User: The target is a VRR-NUC domain-containing protein: MVGPQMRGCDMTRRETYIEAKVCHYAHNKGWRQRKMQFIGRRGCPDRWFMRANGELIIIEFKDPNGKLSPHQRREVNWLKDHGFNAHVVDSIEQGRAIFDEWDAEPEE

The starting antibody Fv is: VH: QVQLVQSGAEVKKPGASVKVSCKASGYTFLNSYINWVRQAPGQGLEWMGEITIETGGAYYDEKFQGRVTMTRDTSISTAYMELSRLRSDDTAVYYCARVNQGSPKVIDYWGQGTTVTVSS VL: DIQMTQSPSFLSASVGDRVTITCRASQSIFSFLAWYQQKPEKAPKRLIYKASNLASGVPSRFSGSGSGTEFTLTISSLQPEDFATYYCQQYNNLPRTFGQGTKLEIK

Here is the predicted structure of the unmutated complex.
């Protein structure tokens, strides 16, 4: 009997679960999302969220204990330093906040 | 409240360097970019560059490439802009301005400005 | 680099007038355009972001429109406090670039 394979709590791929929940949330806010494959490049963030008028958010999902590989860190940092909306997301709450902040005005 | 407080006015001779500081408060400094924008007397706004506070990486307008360095100290929530080999046409008010790390990536708050005068 | 061209460079108007300032980008910036107001010896203040979104605390007489390469800022009924210099800025590409400014003066 494999004891710890419980629904939701014992899933072996928490990263996949976080990604699914955030993608669903973004979809409900009008975002089209795609998983991207970058031929000849390692470490590129690979979930793109696109909306009308050229809006683009780029997310690398990790489980809470995951770390970026050296290639992933370099790619994310390059995107951030060059004006792209790139993020590393390791929780559902963090992921939802990105989309909430997109349309929000900072409180004065 | 979001505030950006800049260091005081500077008078410099040609060939010198100036380092302007910008202390942030009222928000999570790490979750932002700082832009530097200058304005010569009677002139428009001129974008100089942007630093990513999280990474320390910077992007400079080519006009300033090789003369400008943008840095930060996250322990005191302070950004810096250093301009070297000053010349008289670098006389301007220098602003720091916040860009929210979220989107849109637009400037939303400005510092009070720092006057730098370069004269022989 | 994306060039931003404002017109007019100077505008003279009376309180109560409807004022329109235009801004052209040298290539598409989608809707990533902001408008700033600057009064003498003050830092700029954001009015509009994402071409048409009014910033918090900005009076509803200000509005923005446009996408792609052509954008407008409209003040529907000019007030005494609106005499200032106005700048557009694109933030689609690095380097970010400003228009040259439009000085709005009382007639």
């Amino acid at each position: 009997m494999v004891g710890p394979q419980m629904r939701g709590c014992d899933m072996t791929r928490r990263e996949t679960y976080i990604e699914a929940k955030v993608c669903h949330y973004a979809h409900n806010k009008g975002w089209r999302q795609r998983k991207m494959q970058f031929i000849g490049r390692r470490g590129c963030p690979d979930r793109w969220f696109m909306r009308a008028n050229g809006e683009l958010i780029i997310i690398e999902f990790k489980d809470p204990n995951g770390k970026l590989s050296p290639h992933q860190r370099r790619e994310v940092n390059w995107l951030k330093d060059h004006g792209f909306n790139a993020h590393v997301v390791d929780s559902i709450e963090q992921g939802r906040a990105i989309f909430d902040e997109w349309d929000a005005e900072p409180e004065e | 409240q979001v505030q950006l407080v800049q260091s005081g006015a500077e008078v410099k001779k040609p060939g010198a360097s100036v380092k302007v500081s910008c202390k942030a408060s009222g928000y999570t400094f790490l979750n932002s970019y700082i832009n530097w924008v200058r304005q010569a007397p009677g002139q428009g706004l001129e974008w100089m560059g942007e630093i990513t506070i999280e990474t320390g990486g910077a992007y400079y307008d080519e006009k300033f490439q090789g003369r400008v360095t943008m840095t930060r100290d996250t322990s005191i929530s302070t950004a810096y802009m250093e301009l070297s080999r000053l010349r008289s046409d670098d006389t301007a008010v220098y602003y720091c301005a916040r860009v929210n790390q979220g989107s849109p990536k637009v400037i939303d708050y400005w510092g009070q400005g720092t006057t730098v005068t370069v004269s022989s | 680099d994306i060039q931003m061209t404002q017109s007019p460079s100077f505008l003279s108007a009376s309180v109560g007038d409807r004022v329109t300032i235009t801004c052209r980008a040298s290539q598409s910036i989608f809707s990533f355009l902001a408008w700033y107001q600057q009064k003498p010896e003050k830092a700029p203040k954001r009015l509009i972001y994402k071409a048409s979104n009014l910033a918090s605390g900005v009076p509803s007489r200000f509005s923005g429109s446009g996408s792609g390469t052509e954008f407008t800022l409209t003040i529907s009924s000019l007030q005494p406090e609106d005499f200032a210099t106005y700048y557009c800025q694109q933030y689609n590409n690095l380097p970010r670039t400003f228009g040259q400014g439009t000085k709005l003066e009382i007639k």

Where do they meet?

Reply: The heavy chain sits against target Lys80, Asp81, Asn85 and Trp102, and the light chain against target Asn53 to Glu55 and the acidic tail. Numbering runs sequentially along each chain. All structures and binding effects here are computed, not measured.

User: Heavy-chain Glu54 forms a salt bridge with target Lys80, Gln101 grazes target Asn85, and Ser103 hydrogen-bonds to that asparagine. Is a variant with E54D, Q101K and S103P predicted to bind more poorly, as my colleague thinks?

Reply: Yes, predicted binding is weaker, so the starting design stays. No reliable pose emerges to show which mutation is responsible.

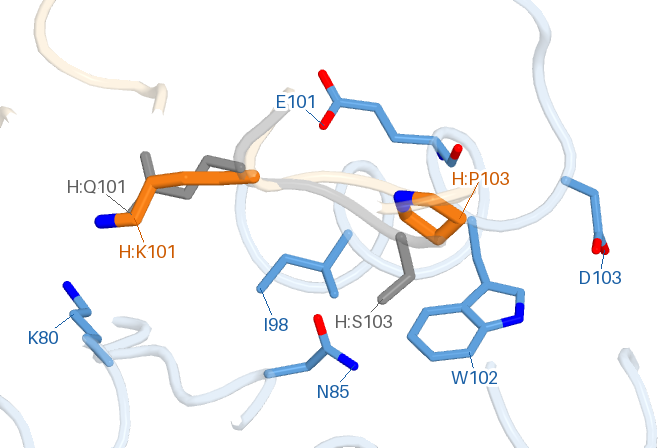
Heavy-chain S103P and Q101K laid onto the starting pose near target Asn85 and Trp102, with old side chains gray, new ones orange and target residues blue. Each close-up shows one of several predicted models, with close polar atoms joined by dashes; only those that persist from model to model count as bonds in the text.

User: Heavy-chain Thr52 hydrogen-bonds to target Asp81, Gly102 skims target Glu101, and Ser103 contacts target Asn85 and Trp102. Light-chain Phe32 lies against target Gly54 and Glu55. What is your estimate for heavy-chain T52V, G102F and S103R with light-chain F32M?

Reply: Binding strengthens, by this estimate, making this the current lead. Heavy-chain Val52 meets target Lys80, Phe102 covers target His87 and Ile98, and Arg103 forms a salt bridge and backbone hydrogen bond with target Glu101. Light-chain Met32 still touches target Glu55. Added nonpolar contact and charge pairing probably help, though no mutation is isolated.

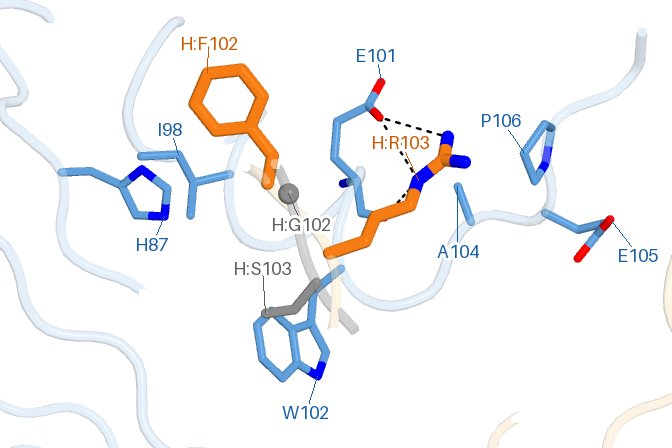
Heavy-chain S103R and G102F beside target His87, Ile98 and Glu101.

User: Does heavy-chain F102L, replacing the ring against target His87 and Ile98, leave predicted affinity intact?

Reply: No, predicted affinity drops. Leucine touches target Glu101 instead, and heavy-chain Arg103 loses its packing there. The larger, flat ring seems to reach this patch better, and it stays.

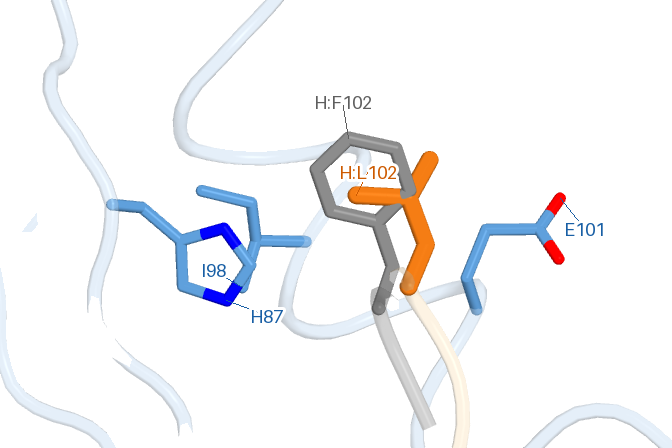
Heavy-chain F102L beside target His87, Ile98 and Glu101.

User: Heavy-chain Arg103 pairs with target Glu101, and Tyr109 touches target Pro106. Light-chain Lys50 pairs with target Glu55 and Asp103, and Arg96 grazes target Gly83. Does my colleague's expectation of poorer binding hold for heavy-chain R103L and Y109I with light-chain K50R and R96G?

Reply: Yes, modelled binding is far weaker, with no dependable pose. Leucine cannot pair with target Glu101, one plausible cause among several.

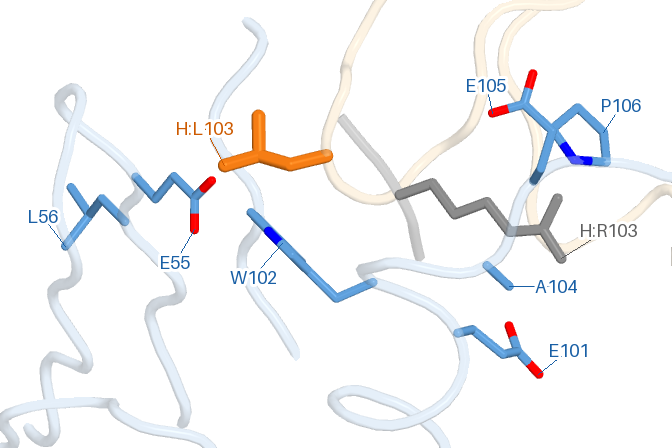
Heavy-chain R103L near target Glu101, Ala104 and Pro106.

User: What do you estimate for heavy-chain F102N and R103M with light-chain K50W? They replace the ring on target His87 and Ile98 and the partners of target Glu101, Glu55 and Asp103.

Reply: Binding weakens greatly, by this estimate. The pose is uncertain, but removing positive charges that face acidic residues probably contributes.

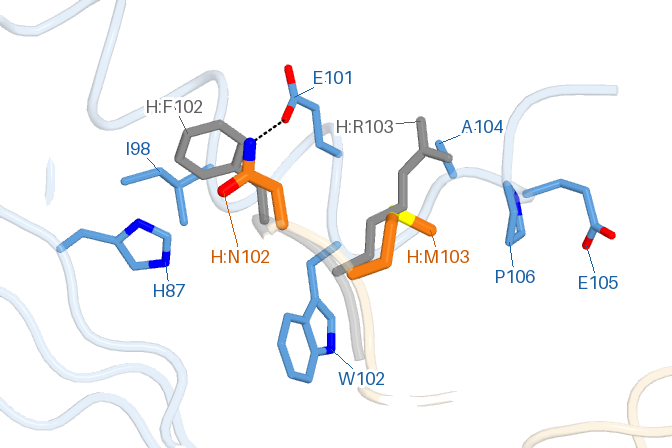
Heavy-chain R103M and F102N near target His87, Ile98 and Glu101.

User: Light-chain Ser31 only brushes target Asn53. Does S31N preserve computed affinity?

Reply: Computed affinity actually increases, and this variant becomes the current lead. The longer amide side chain rests against target Asn53, apparently outweighing a lost salt bridge between light-chain Lys50 and target Asp103.

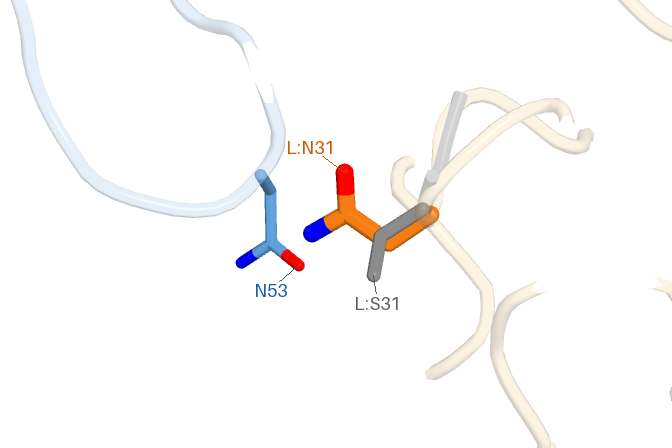
Light-chain S31N beside target Asn53.

User: Heavy-chain Lys105 hydrogen-bonds to target Asn85. My colleague expects K105Y to bind more poorly. Do you?

Reply: Yes, far more poorly in the prediction, which yields no trustworthy pose. A rigid ring may not fit where flexible lysine reaches the asparagine.

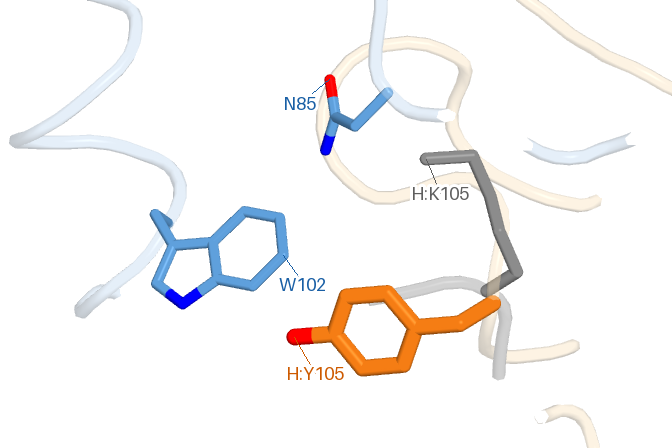
Heavy-chain K105Y near target Asn85 and Trp102.

User: Heavy-chain Val52 touches target Lys80, and Phe102 covers target His87, Ile98 and Glu101. Light-chain Tyr49 meets target Pro106, and Ser56 contacts target Glu105 and Glu108. How would heavy-chain V52I and F102V with light-chain Y49F and S56Y fare?

Reply: Estimated binding weakens sharply, without a settled pose. Losing the heavy-chain Phe102 ring is a likely contributor, given F102L, but the other mutations may matter too.

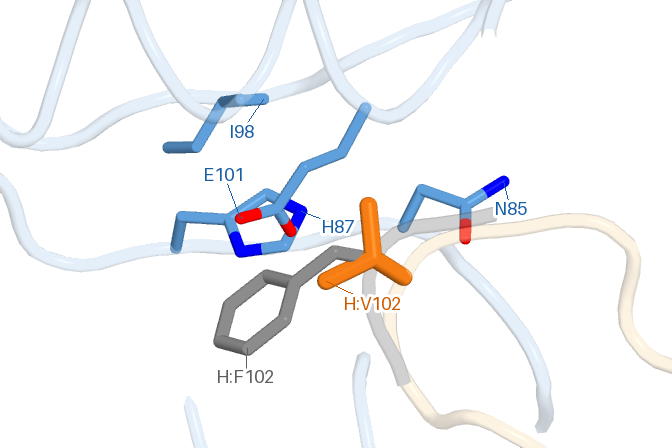
Heavy-chain F102V near target His87, Ile98 and Glu101.

User: Light-chain Ala55 hardly reaches target Glu105. Does A55N leave predicted affinity intact?

Reply: Yes, predicted affinity is about the same, so the current lead stays. Asparagine only skims target Pro106 and Glu108, probably too lightly to help.

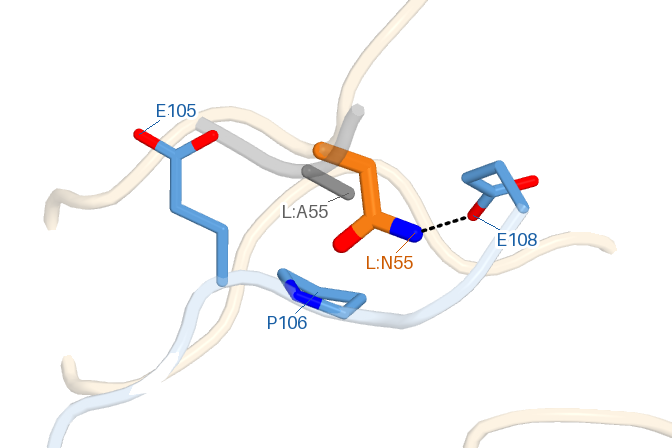
Light-chain A55N beside target Glu105, Pro106 and Glu108.

User: Heavy-chain Tyr59 grazes target Asp81, Gln101 target Lys80, Asn85 and His87, and Asp108 target Pro106. Are Y59R, Q101L and D108N together predicted to weaken binding, as my colleague suspects?

Reply: Yes, the predicted loss is large, and no reliable pose emerges. Such faint original contacts do not explain it.

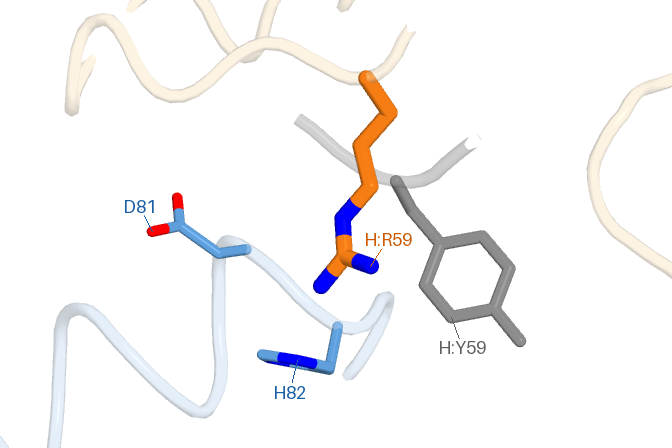
Heavy-chain Y59R near target Asp81 and His82.

User: Light-chain Asn31 rests on target Asn53, and Ser56 hydrogen-bonds through its backbone to target Glu105. What is your estimate for light-chain N31T and S56G, plus Q101I and D108L at those lightly touching heavy-chain positions?

Reply: Much weaker binding, by this estimate, with the pose unresolved. Giving up light-chain Asn31 may contribute. This variant and the previous one also both replace heavy-chain Gln101 and Asp108, which might support their loop's shape.

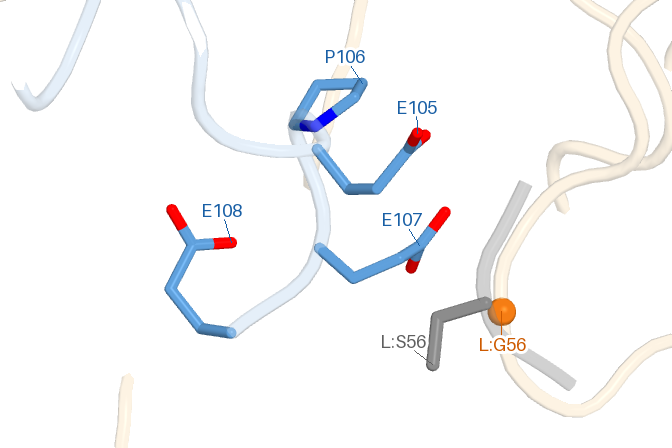
Light-chain S56G near target Glu105 and Glu108.

User: Heavy-chain Pro104 lies against target Trp102. Does modelled affinity hold with P104W?

Reply: No, modelled affinity drops steeply. Tryptophan reaches target Glu55 and hydrogen-bonds to the target Trp102 backbone. However, heavy-chain Tyr33 and Arg103 lose hydrogen bonds to the target backbone, and light-chain Met32 leaves target Glu55. The bulky ring may crowd its neighbours, costing more than its new contacts return.

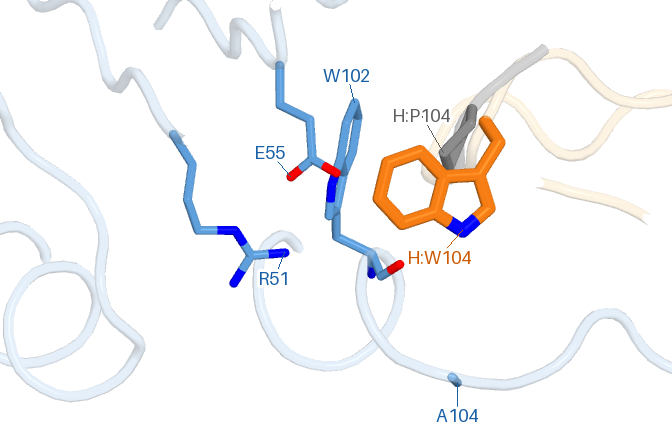
Heavy-chain P104W beside target Glu55 and Trp102.

User: Heavy-chain Val52 touches target Lys80, while Gly57 and Tyr59 brush target Asp81. Do you share my colleague's expectation of poorer binding with V52Y, G57Y and Y59K?

Reply: Yes, computed binding is far poorer, with no credible pose. The added rings might crowd this target helix, though the mutations cannot be separated.

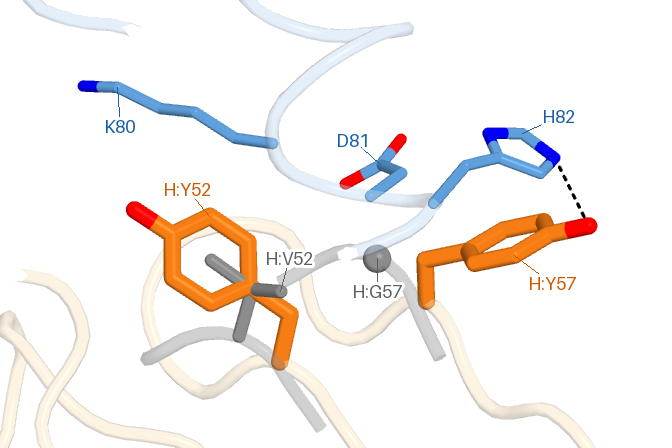
Heavy-chain V52Y and G57Y near target Lys80, Asp81 and His82.

User: Heavy-chain Arg103 engages both the charge and the backbone of target Glu101. Would you estimate that R103H strengthens, weakens or preserves binding?

Reply: It weakens binding greatly, by this estimate, leaving the pose uncertain. Histidine is shorter and mostly neutral, so reach and positive charge probably matter, consistent with the leucine and methionine variants.

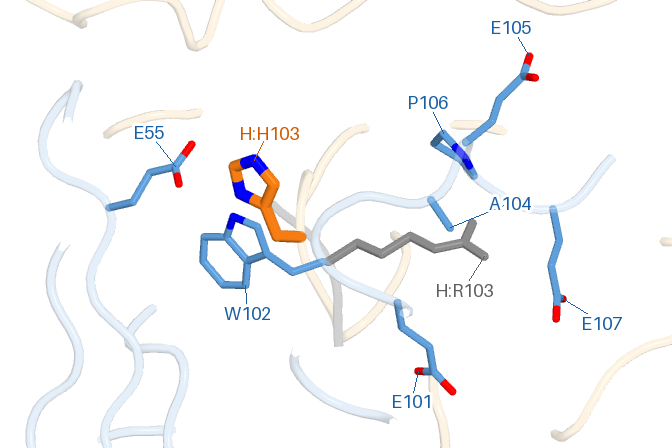
Heavy-chain R103H near target Glu101 and Pro106.

User: Heavy-chain Val99 has no lasting target contact, Pro104 rests on target Trp102, and light-chain Ala55 grazes target Glu105. Do heavy-chain V99I and P104I with light-chain A55N leave predicted affinity intact?

Reply: Predicted affinity actually increases, and all three mutations are kept. Heavy-chain Ile104 spans target Trp102 and Pro106, light-chain Asn55 hydrogen-bonds to the target Pro106 backbone, and heavy-chain Ile99 still lacks steady contact. Heavy-chain Arg98 gains a salt bridge with target Glu107, while heavy-chain Tyr33 and Arg103 lose hydrogen bonds. P104W shows those shifts too, so isoleucine's smaller size may be the difference, although its effect is not isolated.

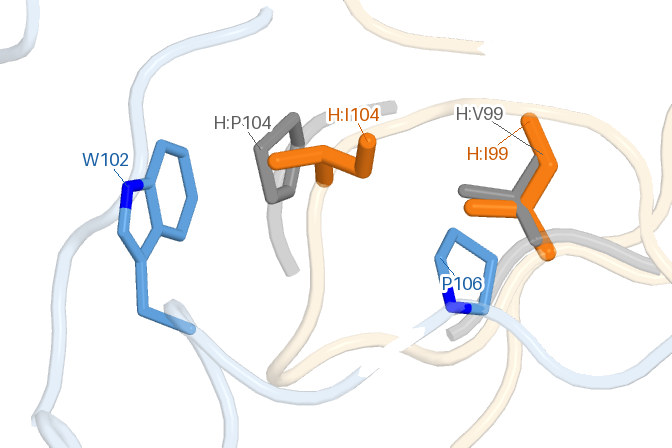
Heavy-chain P104I and V99I, with target Trp102 and Pro106.

User: Which design is best overall?

Reply: That variant, predicted to bind far better than the start. It carries heavy-chain T52V, V99I, G102F, S103R and P104I, and light-chain S31N, F32M and A55N: VH: QVQLVQSGAEVKKPGASVKVSCKASGYTFLNSYINWVRQAPGQGLEWMGEIVIETGGAYYDEKFQGRVTMTRDTSISTAYMELSRLRSDDTAVYYCARINQFRIKVIDYWGQGTTVTVSS VL: DIQMTQSPSFLSASVGDRVTITCRASQSIFNMLAWYQQKPEKAPKRLIYKASNLNSGVPSRFSGSGSGTEFTLTISSLQPEDFATYYCQQYNNLPRTFGQGTKLEIK

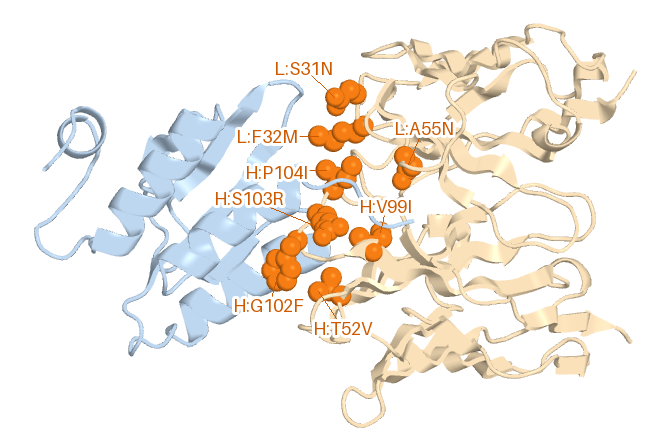
The final complex, with the target pale blue, the binder pale orange and side chains changed from the start as orange spheres.

User: What does this target want from a binder?

Reply: The predictions favor a heavy-chain CDR3 with an aromatic ring at 102 against target His87 and Ile98, a long cation at 103 for target Glu101, and lysine at 105 for target Asn85. A medium-sized nonpolar residue at 104 appears to suit target Trp102. Heavy-chain Glu54 and Thr55 supply polar partners for target Lys80 and Asp81.

On the light chain, they favor asparagine at 31 against target Asn53. Asparagine at 55 can engage the target's tail, but makes little difference alone.

They disfavor shrinking heavy-chain Phe102, neutralizing Arg103, or placing large rings at 104 or 105. Less certainly, because those mutations come in groups, they disfavor crowding heavy-chain positions 52 and 57 or replacing heavy-chain Gln101 and Asp108.